A lysine on one of the target's helices places a positive charge between two histidines, beside a largely nonpolar patch of proline, isoleucine and alanine. This site belongs to a rhodanese-like domain-containing protein from Myxococcia, and the binder facing it is a helical miniprotein of 84 residues.

The target sequence is: MPQQCDWDISVEDLKALLDRDAKFEFIDVREEGEFAVSNLGAELVPLSTVPERITTLDPDAHIVVHCKSGGRSAHAVKIMRAHGFMNTWNVQGGMIAWIDRIDGSLPLG

The starting binder sequence is: MYERLFREILKIIKRSKTKEEFRERFKRLLKEFAELLKGFNPERVYMLGEALYEGREIFTEEQAALLFEIFVAAQLRRIRRAAQ

Backbone model:
């Protein structure tokens, strides 16, 4: 269960960013059906569509990527960092960790 | 030239049963293409290769090609700016 990639942040770190209304690109790489059940207000970019999305992202932007459990988003972060998006972070544990530690009222998609 | 490297990457992805097998084959492939890749950031080259392998059942060949083309273009821009 430990580190999911070299560039993880915790759900607590994400909560802090959201609470202070920080400026960052917030991306959810789950599928539409999962997103429809519950989401954190991120932009939905299913993992298979990431190749197209990175052509339109600012490589200097602060980017935070999450998914259901952190695996798909770790893959997306690796892709982005390979392409020079050096301020890109994976939310460790994804929606599962968020529901467990931050907001247990959300259903899991 | 880069197109040939991309086709070779696809071949080793298909032939590899594990990520470790891919890494070993990819390392040898990169040595074969060392002149073509001169000046590229080696850490990012390995990251791209692994991401393509990990995405082998997610991305179409067309999407994998897009990732590779964007990557090559970005590396060449870096090299050109460093030469100025």

Every structure and binding verdict here comes from prediction, with no experiment behind it.

At the start, the binder's third helix lies against target H75, K78, I79 and A82. The following loop meets target L47 and S48, and the fourth helix runs from target P51 and E52 across to H83. Each candidate is made from the incumbent, the best design so far, and judged against it.

What happens to affinity when R44E/Q63L/L66W is introduced into the binder? Predicted affinity falls sharply. In the incumbent, third-helix R44 rests on target A82. On the fourth helix, Q63 hydrogen-bonds to target E52 and the S48 backbone, while L66 lies against target P51 and E52. The candidate has no reliable docking arrangement. Leucine cannot make glutamine's side-chain hydrogen bonds, but with three edits together, none can be singled out.

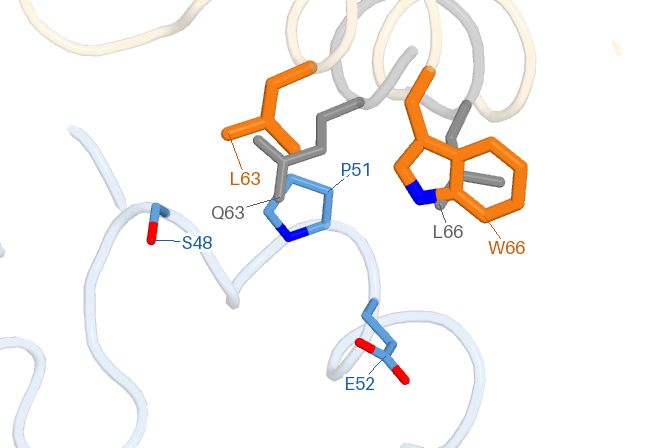
Binder edits Q63L/L66W beside target S48, P51 and E52, with old side chains gray, new ones orange and target residues blue. These views use one predicted model apiece and draw its polar contacts as dashes; the text counts only contacts that most of the models share.

Does binding rise after E50Y? No, it is predicted to fall. Binder E50, on the third helix, forms a salt bridge with target K78. Tyrosine finds no lasting partner, and binder A51 also loses its contact with K78. An uncharged ring appears to be a poor substitute for a carboxylate opposite this lysine.

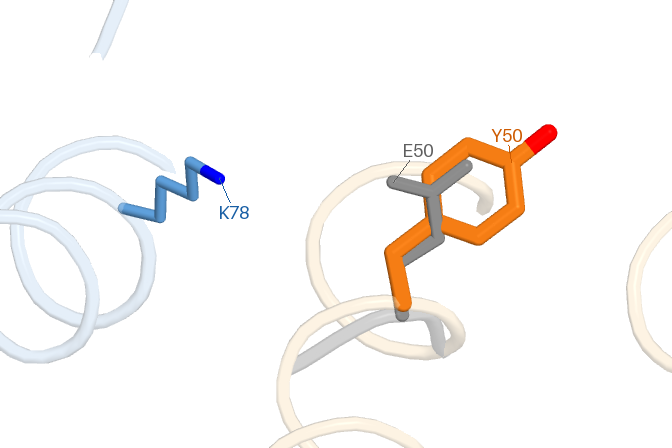
Binder edit E50Y, shown with target K78.

Should E54Y go into the affinity-maturation round? No; it seems to undermine modelled binding. One turn further along the helix, binder E54 touches target H75 and makes a second salt bridge to K78. Tyrosine keeps the histidine contact but gives up the bridge, and binder A51 again slips off K78. The like-charge encounter between binder K19 and that lysine also disappears, apparently without making up the loss.

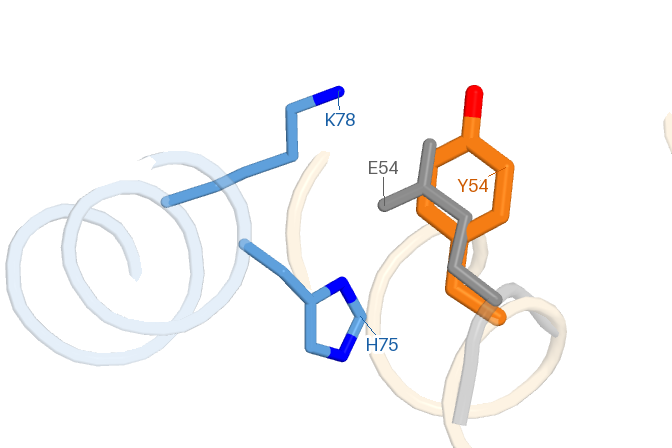
Binder edit E54Y beside target H75 and K78.

Will the target be bound less tightly after I58Y? Yes, far less tightly, according to the prediction. From the binder's loop, I58 lies against target L47 and S48. Tyrosine keeps L47 but exchanges S48 for target R72 and H75, and the backbone hydrogen bond linking binder A51 with H75 is lost. The larger ring probably shifts the binder, so reaching more residues need not mean fitting better.

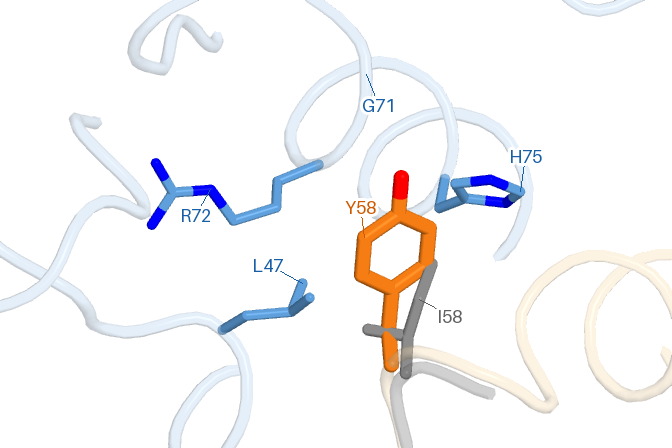
Binder edit I58Y with target L47, G71, R72 and H75, the old binder overlaid on the new pose.

How does affinity respond to F59L? Computed affinity drops steeply. Binder F59, also in the loop, nestles among target S48, P51 and I79, spanning two target helices. With leucine, the binder cannot be placed with confidence. Since leucine is also hydrophobic, the likely requirement is the size and flat face of the ring.

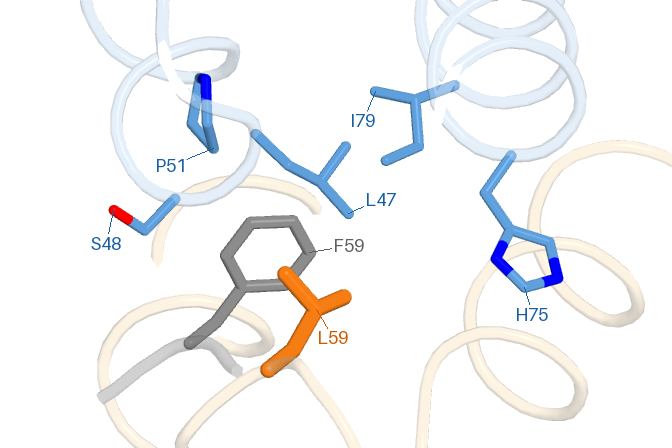
Binder edit F59L among target L47, S48, P51, H75 and I79.

Is binding any stronger after F59S? No, it is expected to be much weaker. Small, polar serine offers little to replace the ring's contacts with target S48, P51 and I79, and again no dependable bound arrangement emerges. This fits the idea that the patch needs broad nonpolar cover.

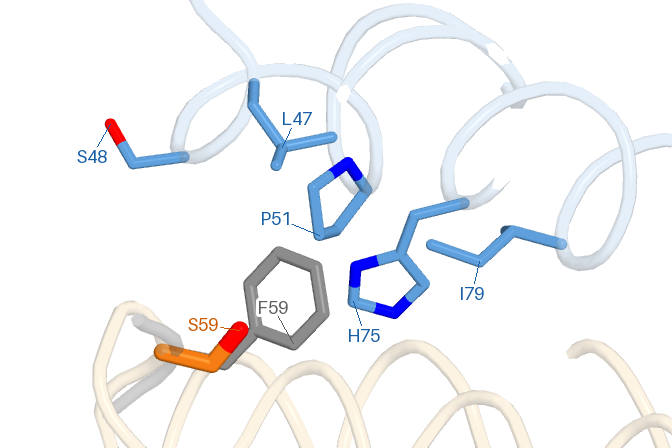
Binder edit F59S, overlaid on the earlier pose, with target L47, S48, P51, H75 and I79.

Does L66I deserve a place in affinity maturation? No; it seems to damage predicted binding severely. On the binder's fourth helix, leucine contacts target P51 and E52, whereas isoleucine reaches only P51. Branching next to the backbone changes the side chain's shape and suits a helix less well, which may contribute. One missing contact hardly explains so large a loss, however.

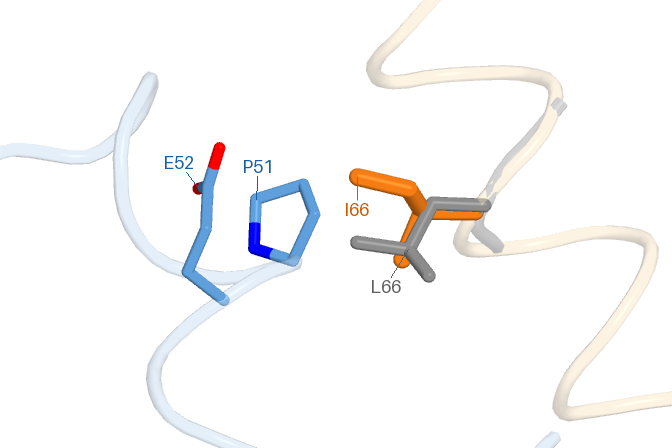
Binder edit L66I next to target P51 and E52.

Will Y46E loosen the hold on the target? No, the hold is predicted to tighten. Neither tyrosine nor glutamate makes a consistent target contact from this third-helix position, so the contacts do not explain the gain. A longer-range effect of the added negative charge is one possibility. Y46E is carried forward, and this candidate replaces the starting design as the incumbent.

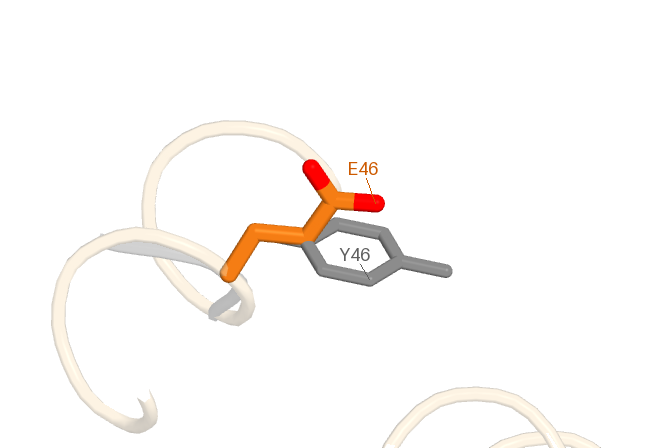
Binder edit Y46E, with no target residue near enough to be drawn.

What becomes of affinity with R44Q/F71S/A74S? Modelled affinity falls a long way. Binder Q44 keeps arginine's contact with target A82. On the fourth helix, F71 also rests on A82, but its serine replacement only grazes target A82 and H83. Binder S74 brushes H83 where alanine has no regular partner, and binder I58 loses target L47. Removing the aromatic ring is a plausible cause, though this candidate does not isolate it.

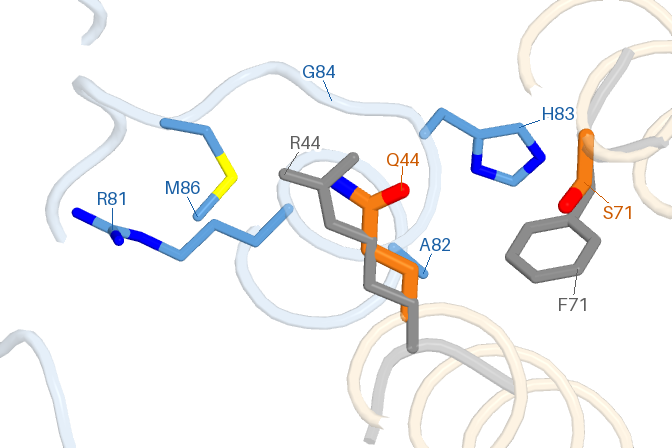
Binder edits R44Q/F71S with target R81, A82, H83, G84 and M86.

Does L48R raise binding? No, predicted binding falls drastically. Binder L48, on the third helix, only skims target A82 and H83, yet arginine here leaves no trustworthy placement of the binder. A long, charged side chain may be hard to accommodate, or may disturb the binder's own packing. Light contact does not guarantee that a position is free to change.

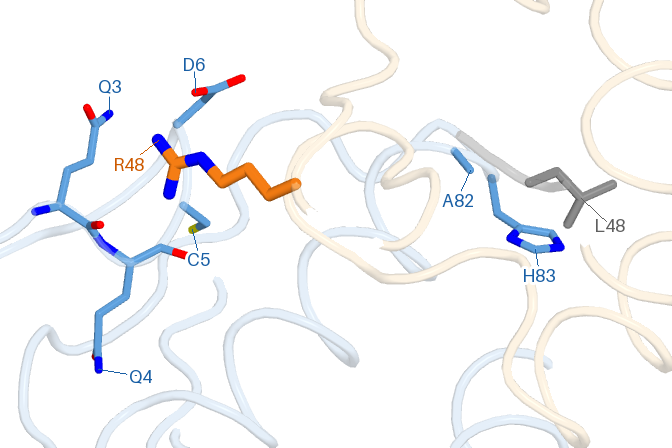
Binder edit L48R, overlaid on the earlier pose, with target Q3 to D6, A82 and H83.

Should A74R be taken into affinity maturation? Yes; it seems to boost computed binding. Alanine at this fourth-helix position makes no sustained contact. Arginine hydrogen-bonds to the backbone of target H83 and lies against target F85. Its length appears to extend the interface, with a hydrocarbon stem suited to packing and a tip that donates hydrogen bonds. The incumbent now carries Y46E/A74R.

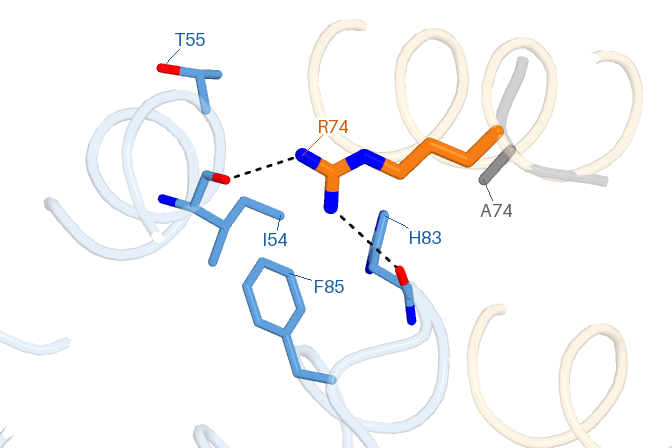
Binder edit A74R with target I54, T55, H83 and F85.

Is the target held less tightly after R44V? No, about equally tightly in the prediction. Valine touches target A82 from the binder's third helix just as arginine does, which suggests that this contact needs neither a long side chain nor a positive charge. With no clear gain, the incumbent keeps R44.

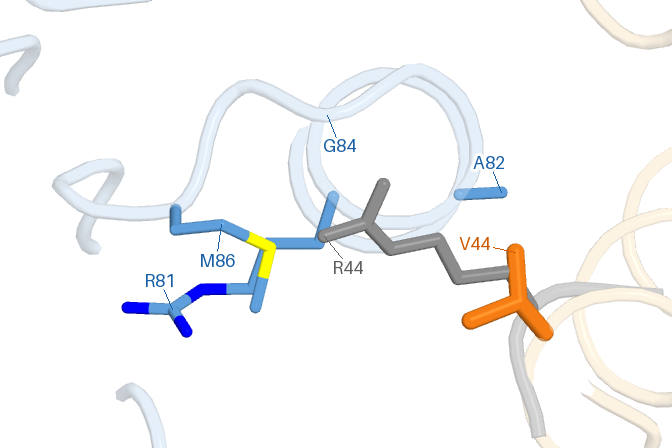
Binder edit R44V beside target R81, A82, G84 and M86.

What does E54R/F59D/L67I do to affinity? Predicted affinity plunges, and the binder has no convincing position on the target. Binder position 54 now offers target K78 a like charge in place of a salt bridge, and aspartate replaces the loop's ring beside target P51 and I79. Fourth-helix L67, which contacts target P51 and H83 and shares a backbone hydrogen bond with the latter, changes shape. Each edit could hurt, and their shares cannot be separated.

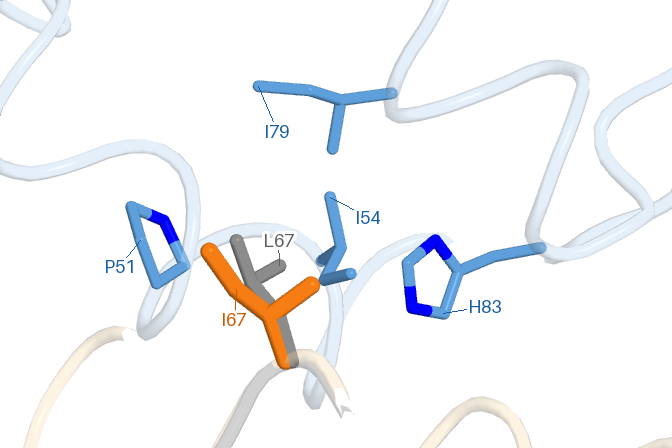
Binder edit L67I, overlaid on the earlier pose, with target P51, I54, I79 and H83.

Does binding increase with E54K? No, the model has it decreasing. Lysine preserves the binder's contact with target H75 but cannot form the salt bridge to K78, and binder K19 no longer sits near that lysine. Tyrosine and lysine both keep the histidine contact and both lose ground, which points to negative charge as the useful feature of binder E54.

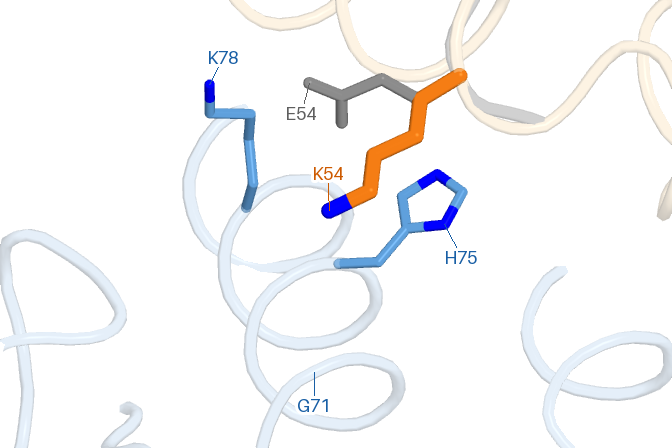
Binder edit E54K with target G71, H75 and K78.

Is R74H worth including in affinity maturation? No; it appears to weaken predicted binding. Binder R74's hydrogen bond to the target H83 backbone and its contact with F85 give way to glancing touches on target H83 and G84. Histidine is probably too short to engage this edge of the site firmly.

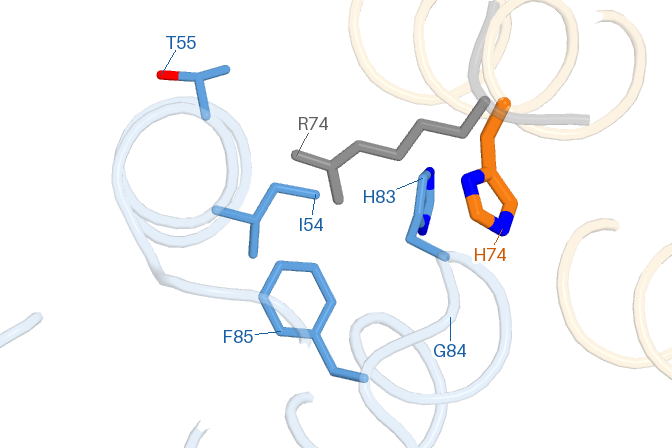
Binder edit R74H with target I54, T55, H83, G84 and F85.

Will the target be bound less tightly after R44Q/M47L/I70T? No, it is expected to be bound more tightly. Binder Q44 stays on target A82, and the binder's new third-helix L47 retains methionine's contacts with target W7, K78, R81 and A82. On the fourth helix, T70 keeps target H83 but lacks isoleucine's contact with target I54. Elsewhere, binder E54 gains packing against K78, while binder R74 loses its hydrogen bond to the H83 backbone. The helices may settle more favorably, but the contacts give no clear explanation and no single edit can take the credit. All three join the incumbent.

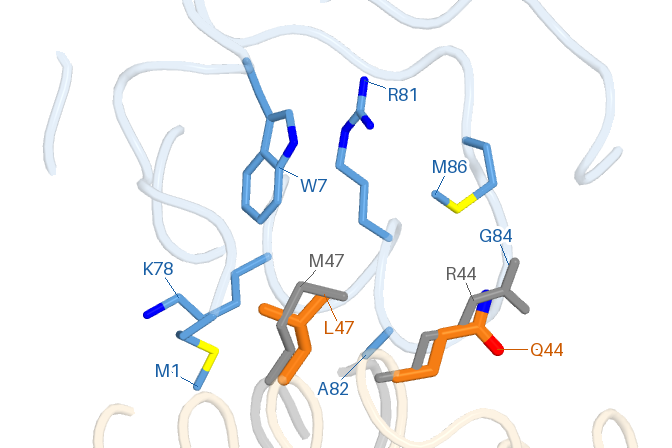
Binder edits R44Q/M47L with target residues including W7, K78, R81 and A82.

What happens to affinity when F59I is introduced? Computed affinity falls. In this incumbent, binder F59 touches target S48, P51, H75 and I79, of which isoleucine retains only S48. Binder L67 picks up I79, but binder E54 loses H75. As with leucine and serine, the smaller side chain seems unable to span the surface that the ring covers.

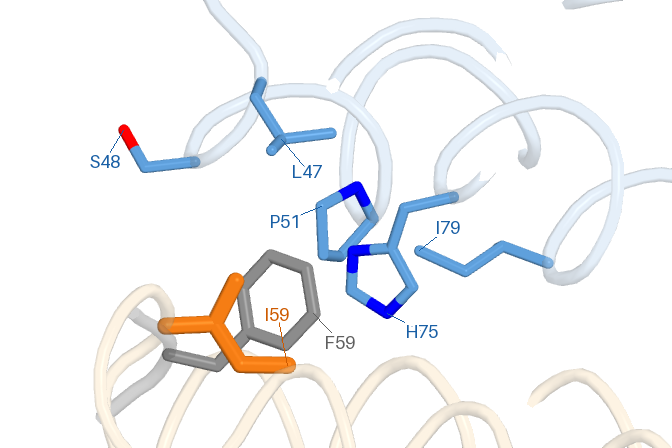
Binder edit F59I among target L47, S48, P51, H75 and I79.

Does binding rise after R74Y? No, it stays roughly flat in the prediction. Binder R74 now hydrogen-bonds to the backbone of target I54 and leans on F85. Tyrosine instead lies against target H83 and G84, while binder Q44 gains a hydrogen bond to the target R81 backbone. A sufficiently long side chain can apparently use this edge in more than one way. The incumbent keeps arginine.

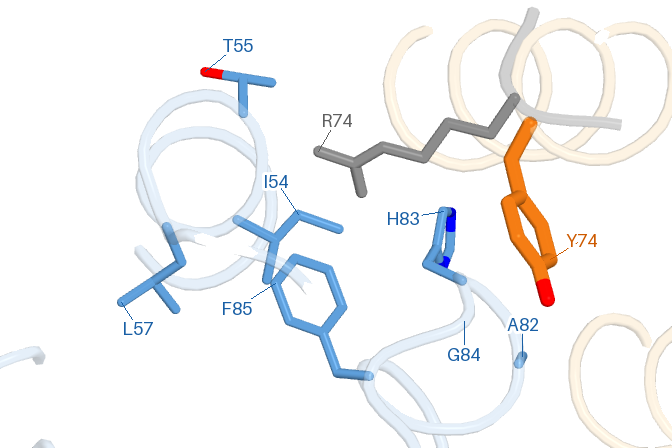
Binder edit R74Y with target residues including I54, H83, G84 and F85.

Should A51L go into the affinity-maturation round? No; it seems to undermine modelled binding badly. Binder A51, on the third helix, sits against target K78 and I79 and shares a backbone hydrogen bond with H75. Leucine keeps the packing but loses that bond. Binder Q44 also parts from target A82, binder L47 from target W7, and binder K19 from target K78. The added bulk probably wedges the helix away from the site.

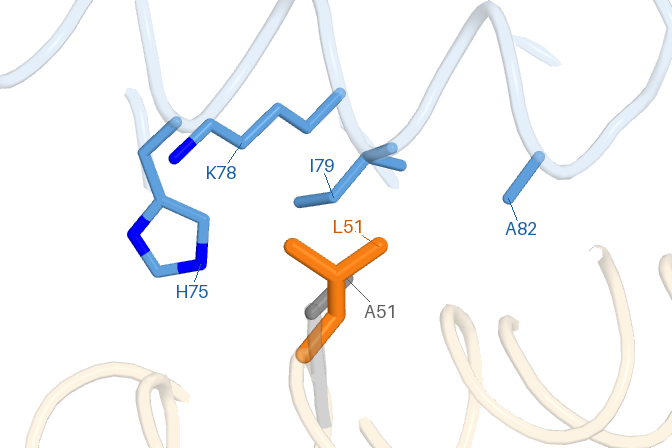
Binder edit A51L with target H75, K78, I79 and A82.

The best design overall carries R44Q/Y46E/M47L/I70T/A74R. It is predicted to bind far better than the start, with a confidently modelled interface in which binder E46 now touches target M1.

Its sequence is: MYERLFREILKIIKRSKTKEEFRERFKRLLKEFAELLKGFNPEQVELLGEALYEGREIFTEEQAALLFETFVARQLRRIRRAAQ

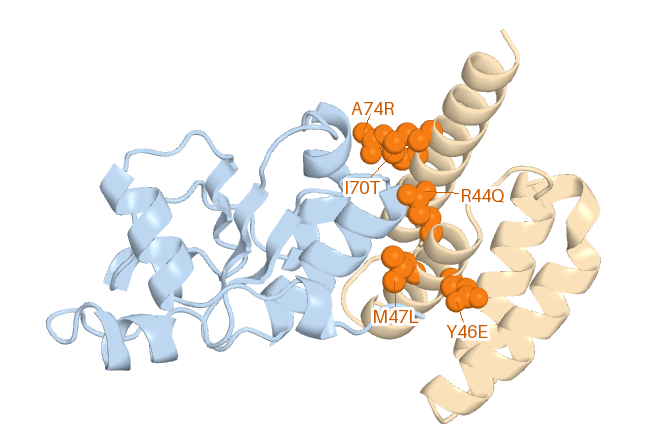
The whole final complex, with the target pale blue, the binder pale orange and side chains that differ from the start as orange spheres.

What, then, does this target want from a binder? On the third helix, the predictions favor glutamates at 50 and 54 to pair with target K78, a small alanine at 51 for close approach, and a nonpolar residue at 47 against target W7. In the loop, they favor isoleucine at 58 and phenylalanine at 59, whose ring spans target P51 and I79.

On the fourth helix, they favor leucine at 66 and a long side chain at 74, where arginine and tyrosine perform similarly. The best design also retains hydrogen-bonding Q63 and nonpolar L67 and F71, although these are tested only in combined edits, as are its L47 and T70. Binder position 44 tolerates some variety, and glutamate is preferred to tyrosine at 46 for reasons that remain unclear.

The predictions argue against removing either acid opposite target K78, shrinking binder F59, adding bulk at binder 51 or 58, or putting arginine at binder 48. Even exchanging leucine for isoleucine can be costly, so this surface appears to select for shape as well as hydrophobicity.